Designing a nanobody against a flagellar FlbD family protein

The target, a flagellar FlbD family protein from Exiguobacterium (possibly a single domain of it): MITLTTLRETPLVLNAILIEAVRSTPDTTIQLVGGQTYVVKETLEEVKDATIDFYRQVGLTGLNSARRLEDGRRKEEE

The starting design, a 121-residue nanobody: QVQLVESGGGLVQAGGSLRLSCAASGRLDNELFMGWFRQAPGKEREFVAVVIILVGRTDYAHSVKGRFTISRDNAKNTVYLQMNSLKPEDTAVYYCAVQLDDEYGELIMYWGQGTQVTVSS

Predicted complex (target, then binder):
Amino acid sequence: MITLTTLRETPLVLNAILIEAVRSTPDTTIQLVGGQTYVVKETLEEVKDATIDFYRQVGLTGLNSARRLEDGRRKEEE
Amino acid sequence: QVQLVESGGGLVQAGGSLRLSCAASGRLDNELFMGWFRQAPGKEREFVAVVIILVGRTDYAHSVKGRFTISRDNAKNTVYLQMNSLKPEDTAVYYCAVQLDDEYGELIMYWGQGTQVTVSS
């Protein structure tokens, strides 16, 4: 799950696997499988980064030999 | 441009097995996942199974856990869905999908044409 922010400043929790399209025109619009559409405050790049971070966390959760999370380290290298 | 070609659908009796294949071709540089969705008549398209490419992990819809297995052949850019213990409620058109960061910087899914799976009682 990823947490984003609606234009009304409320949390929006999405399943990243259901994201069919993310576009910027000029607001960031997220289309889900099934046709639901949301407009969020995050930029296109922020939504992509959140999606990638979530998928990496899923991988770490499944890897019992993984070290403790390097919170902020991958983000800092940007 | 990404192209997805599904195969392996058909008619099978309840309790039977079927194996779907999806071969991907084209520009696959930034894949996030490959997986399967399905759509029964009059229903919304729903998630079935996924391989999360970045980390090589699989995940499943609750309704198919323990019965379906997704796998990927990296050398062929192909995913498979092994469907065991099939039930009539598994009847649907099964779509292969890939989620990727496209050449325009947008996050988008590409879909195959779909393959029909029909499970008779």

Residues are numbered sequentially along each chain, not by an antibody scheme. All structures and changes in binding here come from prediction, not experiment.

The site combines a strand edge, the target's Glu20 to Ser24, with a helical face bearing Lys48, Thr51, Ile52, Tyr55 and Arg56. Nearby lie the target's hydrophobic Ile17, Leu18 and Val33. In the starting model, the binder's CDR3 pairs with the strand, CDR1 and CDR2 meet the helix and the loop after it, and framework residues help cover the hydrophobic patch. Each variant is built on the running best, initially the starting design.

1. I52F, in CDR2, scores level with the starting design. The binder's Ile52 rests against the target's Tyr55, and phenylalanine keeps that contact while reaching the target's Ile17 and Val58. Small contacts are gained nearby, but the binder's Arg57 comes off the target's Val58. There seems to be room for a ring here, without a net reward, and the swap is dropped.

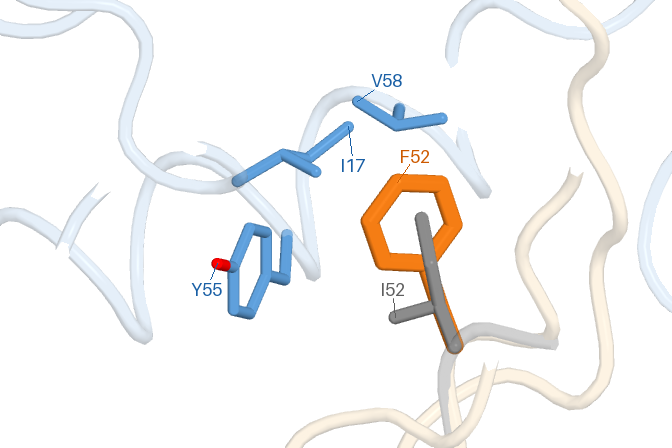
I52F beside the target's Ile17, Tyr55 and Val58, with the old binder laid onto the new pose; in the close-ups, the old side chain is gray, the new one orange and target residues blue. These views use one predicted model apiece and draw its polar contacts as dashes; the text counts only contacts that most of the models share.

2. R57Q leaves predicted stability essentially unchanged. The binder's Arg57, in CDR2, lies against the target's Val58 and Gly62, while the shorter, neutral glutamine keeps only Val58. Neither the charge nor the extra reach appears to matter much, and arginine stays.

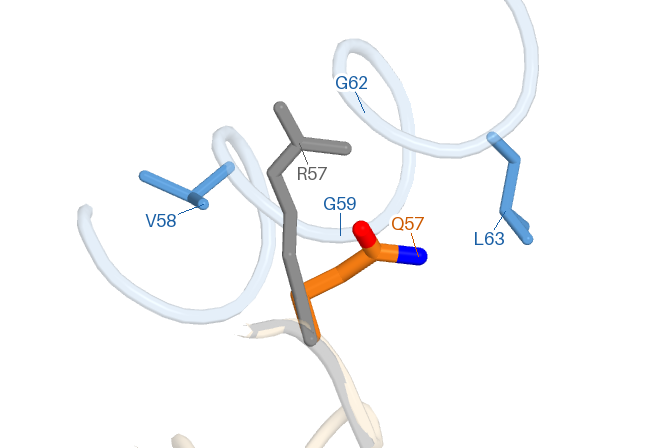
R57Q with the target's Val58, Gly59, Gly62 and Leu63.

3. V55T is predicted to stabilize the complex. In CDR2, the binder's Val55 sits against the target's Gly59, whereas threonine, similar in shape but polar, only grazes the target's Tyr55 and Arg56. The new contacts form elsewhere. The binder's Phe33 meets the target's Tyr55, and the binder's Arg57 hydrogen-bonds to the backbone of the target's Arg56 and lies against its Leu60. The gain may therefore come from the loop settling differently. This variant becomes the running best.

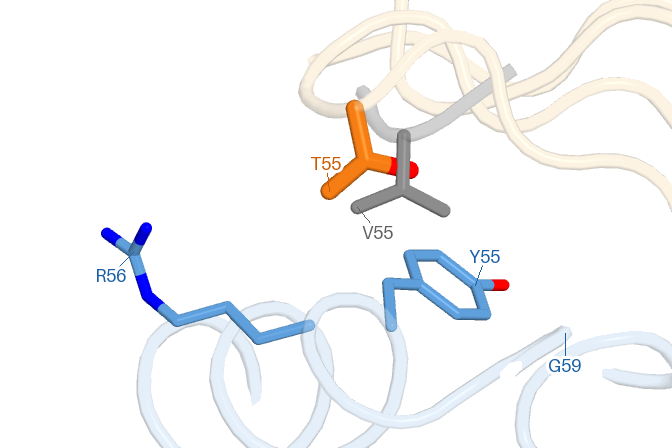
V55T with the target's Tyr55, Arg56 and Gly59.

4. L54E and T58P, made together in CDR2, score above the running best. The binder's Leu54 lies along the target's Arg56, and glutamate preserves that packing while adding a salt bridge. The binder's position 58 makes only glancing contact, with the target's Gly59 before and Val58 after, though proline may restrain the backbone. The binder's Asp59 also reaches the target's Ile17, while its Phe37 leaves the target's Leu18. Neither swap can be credited alone, and both are carried forward.

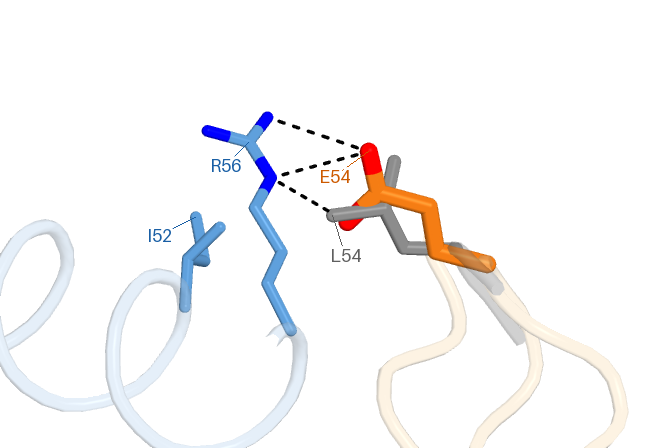
L54E with the target's Ile52 and Arg56.

5. The CDR3 pair Q99S and I108N is predicted to destabilize the complex. The binder's Gln99 hydrogen-bonds to the backbone of the target's Ala16 and Ile19, and both bonds to and packs against the target's Tyr55. Serine is too short to span these partners and merely brushes Tyr55. The binder's Ile108 hardly meets the target, while asparagine gains a hydrogen bond to the target's Arg23. The lost glutamine network is the likelier cause, although the swaps are not separated. Neither is kept.

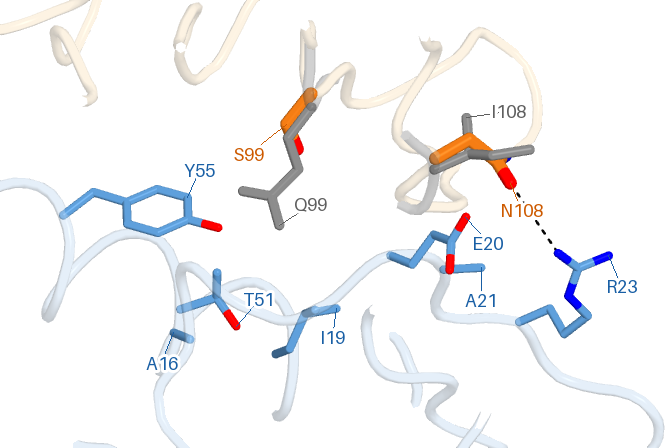
Q99S and I108N with the target's Ala16, Ile19, Glu20, Ala21, Arg23, Thr51 and Tyr55.

6. M109Y scores far below the running best. The binder's Met109, in CDR3, pairs its backbone with the target's Glu20 and lays its side chain against Glu20 and Val33. With tyrosine, no reliable binding arrangement emerges, so there are no new contacts to read. A rigid ring may not fit where flexible methionine does, which could disturb the strand pairing. Methionine stays.

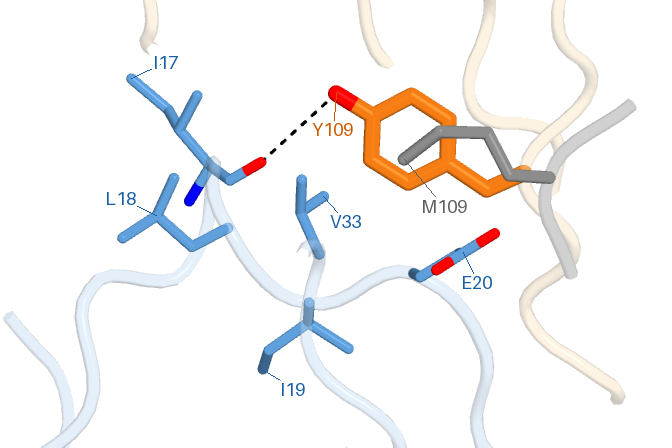
M109Y with the target's Ile17, Leu18, Ile19, Glu20 and Val33.

7. Combining L32S and F33Y in CDR1 makes no appreciable difference to predicted stability. Serine still touches the target's Tyr55, as leucine does. Tyrosine keeps phenylalanine's packing on the target's Ile17 and Tyr55 and adds a hydrogen bond to the Ile17 backbone, with mostly small gains elsewhere. That bond might offset a smaller hydrophobic side chain next door, or both swaps might be neutral. The running best is unchanged.

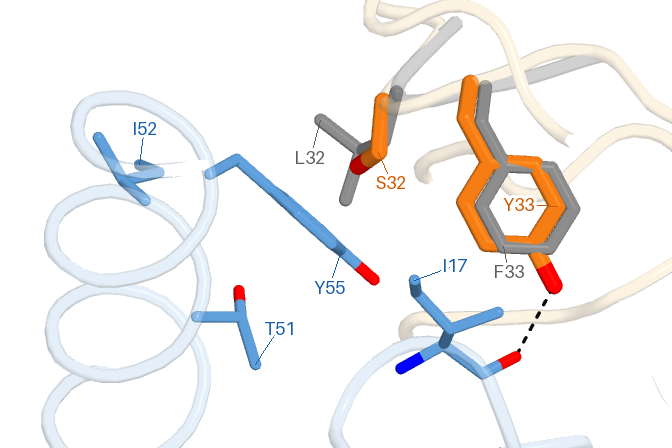
F33Y and L32S with the target's Ile17, Thr51, Ile52 and Tyr55.

8. Together, I108H and M109F are predicted to destabilize the complex severely. The binder's Ile108 only skims the target's Glu20 and Ala21, whereas its Met109 supplies strand pairing and packing on the target's Val33. The variant cannot be placed on the target with confidence. Histidine may contribute, but the resemblance to M109Y suggests that the binder's position 109 takes aromatic rings poorly. Both swaps are discarded.

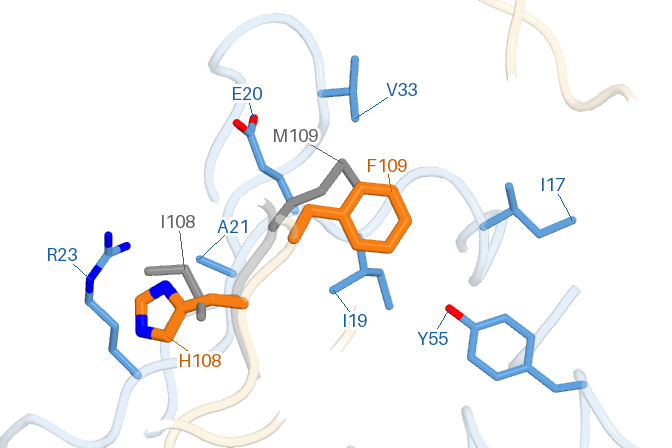
M109F and I108H with the target's Ile17, Ile19, Glu20, Ala21, Arg23, Val33 and Tyr55.

9. With L32Y, the design scores above the running best. The binder's Leu32 contacts the target's Tyr55, and tyrosine extends across both Tyr55 and Ile52, one helical turn apart. Broader coverage of this hydrophobic face plausibly explains the gain. In CDR3, the binder's Glu106 adds a hydrogen bond to the backbone of the target's Ser24, and its Leu107 meets the target's Ile19. The binder's Asp101 loses packing on the target's Lys48 but keeps the salt bridge. Tyrosine joins the running best.

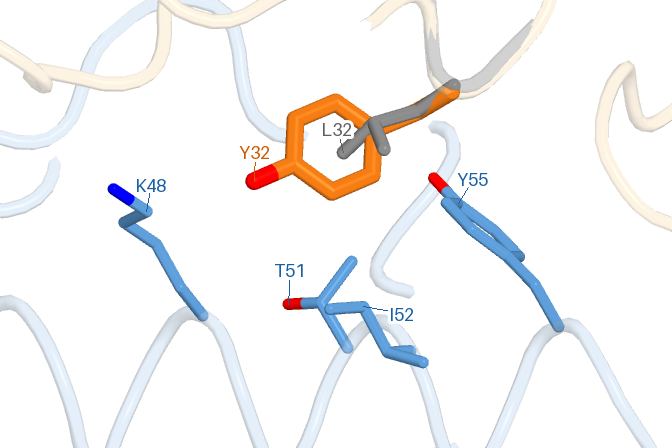
L32Y with the target's Lys48, Thr51, Ile52 and Tyr55.

10. L107M scores about even with the running best. The binder's Leu107 pairs its backbone with the target's Val22 and nestles against Ile19 and Val22. Methionine does the same and also reaches the target's Lys48 and Thr51. Either hydrophobic side chain seems to fill this space between strand and helix adequately, and leucine is retained.

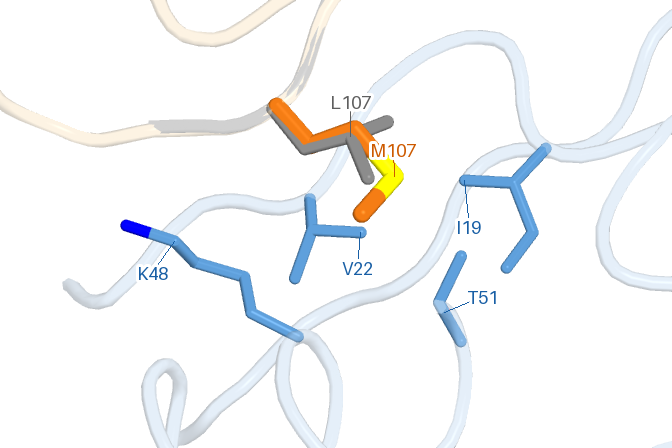
L107M with the target's Ile19, Val22, Lys48 and Thr51.

11. The charge reversal E54R has little effect on predicted stability. The binder's Glu54 packs and forms a salt bridge with the target's Arg56, while arginine finds no lasting contact. The bridge thus appears dispensable, perhaps because water competes for it, which cautions against crediting it with the gain in variant 4. Glutamate stays.

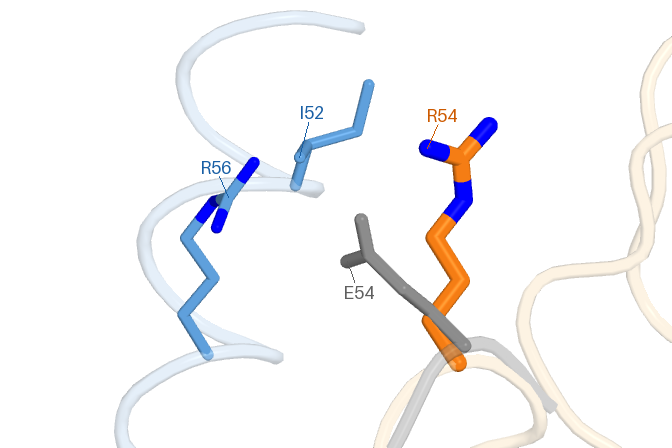
E54R with the target's Ile52 and Arg56.

12. For L107G, the score falls far below the running best. Glycine removes the side chain that sits against the target's Ile19 and Val22, and no trustworthy model of the complex results. It could in principle still pair with the Val22 backbone, but it would leave a gap and make CDR3 more flexible. Since methionine is tolerated, hydrophobic bulk looks like the requirement. The swap is rejected.

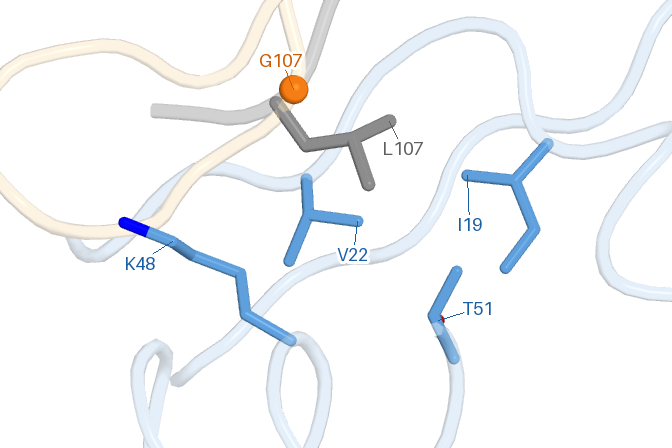
L107G, laid onto the earlier design's pose, with the target's Ile19, Val22, Lys48 and Thr51.

13. R57S is predicted to leave the complex about as stable as before. The binder's Arg57 bonds to the backbone of the target's Arg56 and lies over Gly59 and Leu60, while serine makes only faint contact with the target's Val58 and Gly59. As with glutamine, losing arginine's contacts costs little, so they probably do not explain the V55T gain by themselves. The swap is not adopted.

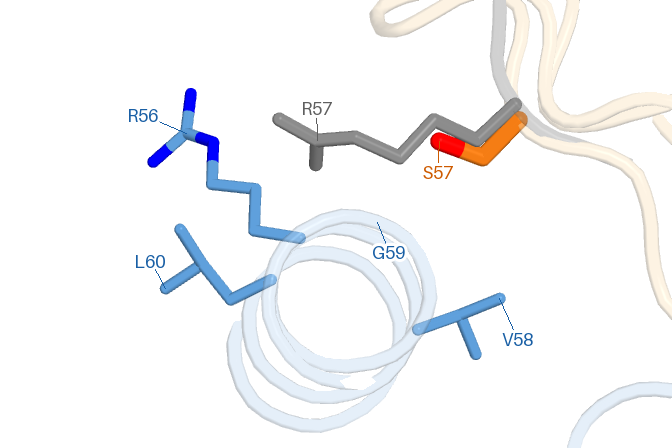
R57S with the target's Arg56, Val58, Gly59 and Leu60.

14. E106L scores neither above nor below the running best to any real degree. The binder's Glu106 lies against the target's Arg23 and bonds to the Ser24 backbone. Leucine gives up both and just grazes the target's Val22 and Leu44, while the binder's Leu107 gains contact with the target's Lys48. These polar contacts appear optional, though glutamate remains.

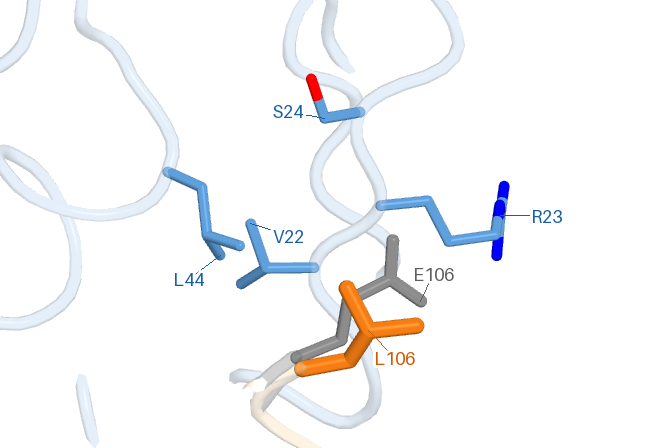
E106L with the target's Val22, Arg23, Ser24 and Leu44.

15. E54D is close to neutral in the prediction. Aspartate, one carbon shorter, keeps the salt bridge to the target's Arg56 but loses the packing against it. Given the arginine result, the binder's position 54 seems fairly indifferent to both length and charge. The running best stands.

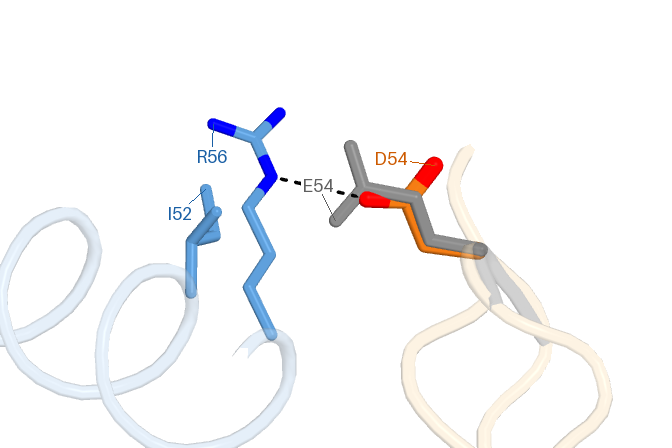
E54D with the target's Ile52 and Arg56.

16. With D59H, in CDR2, the score hardly moves. Histidine touches the target's Ile17 and Val58, just as aspartate does, and neither makes a polar bond with these hydrophobic partners. The binder's Ile52 and Arg57 shed some contacts at no evident cost. Aspartate is kept.

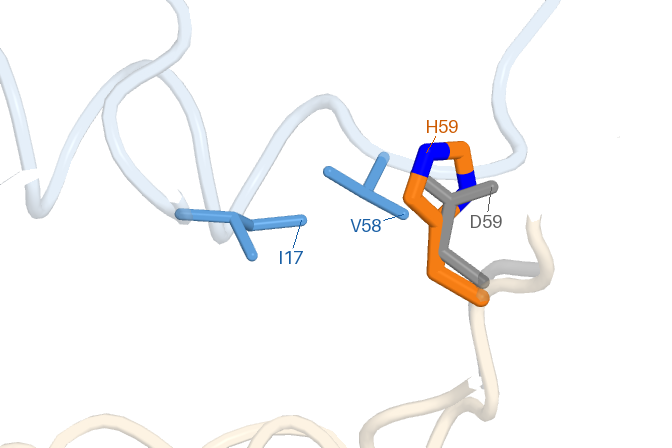
D59H with the target's Ile17 and Val58.

17. E54F with Q99I is predicted to destabilize the complex sharply. Phenylalanine trades the salt bridge for packing on the target's Tyr55 and Arg56. Isoleucine cannot make glutamine's side-chain hydrogen bonds and only brushes the target's Ile19 and Tyr55. The binder shifts, pulling its Val50 off the target's Ile17 and its Leu107 off the target's Ile19. Because position 54 tolerates other swaps, suspicion falls on losing the binder's Gln99, though phenylalanine is not tested alone. Neither swap is carried forward.

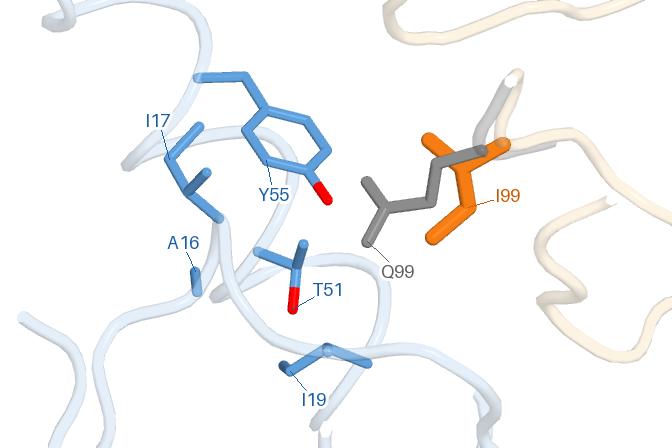
Q99I with the target's Ala16, Ile17, Ile19, Thr51 and Tyr55.

18. I52G and D101E together score below the running best. In CDR3, glutamate preserves aspartate's salt bridge to the target's Lys48 and adds packing. In CDR2, glycine forfeits isoleucine's contacts with the target's Tyr55 and Val58 and instead makes a backbone hydrogen bond with the target's Leu60. The binder's Phe33 and Val50 also meet that leucine, while its Glu54 and Arg57 lose their hold on the target's Arg56. Lost bulk and a rearranged CDR2 are the more plausible cause, but the pair leaves this unproven. Both are dropped.

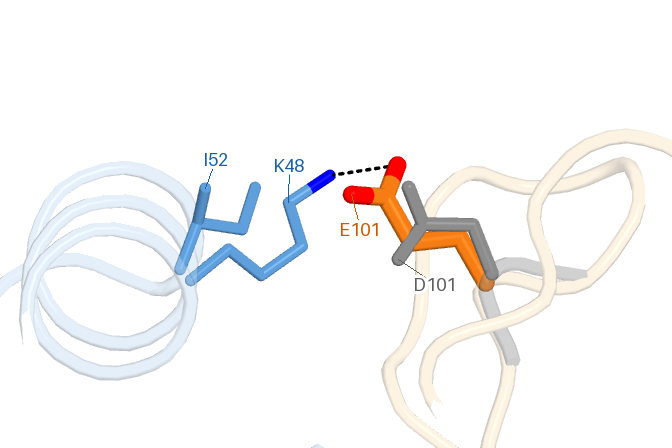
D101E with the target's Lys48 and Ile52, the old binder laid onto the new pose.

The best design overall comes from variant 9 and carries L32Y, L54E, V55T and T58P. It scores far above the starting design, and its interface is modelled with confidence.

Its sequence: QVQLVESGGGLVQAGGSLRLSCAASGRLDNEYFMGWFRQAPGKEREFVAVVIIETGRPDYAHSVKGRFTISRDNAKNTVYLQMNSLKPEDTAVYYCAVQLDDEYGELIMYWGQGTQVTVSS

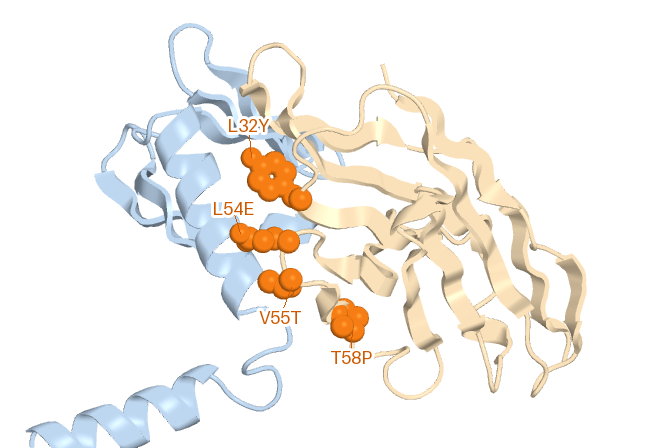
The whole final complex, with the target pale blue, the binder pale orange and the side chains that differ from the start as orange spheres.

Against this target, the predictions favor a CDR3 that pairs with the backbone of the target's Glu20 and Val22, supported by a leucine or methionine at binder position 107 and methionine at 109. They also favor glutamine at 99, linking the target's Ala16, Ile19 and Tyr55, although that evidence comes from paired swaps. On the helical face, they prefer tyrosine at binder position 32, covering the target's Ile52 and Tyr55, and probably a bulky hydrophobic residue at 52. In CDR2 they favor threonine over valine at 55, and Glu54 with Pro58 as a pair, for reasons the contacts leave unclear.

The binder's Phe37, Arg45, Phe47 and Trp111 cover the target's Ile17 and Val33 in the model, and its Asp101 bridges to the target's Lys48, but the need for these contacts is untested. Binder positions 54, 57, 59 and 106 accept quite different side chains with little predicted effect. What the predictions argue against is an aromatic ring at 109, glycine at 107 and, less certainly, glycine at 52 or a side chain at 99 that cannot make glutamine's hydrogen bonds.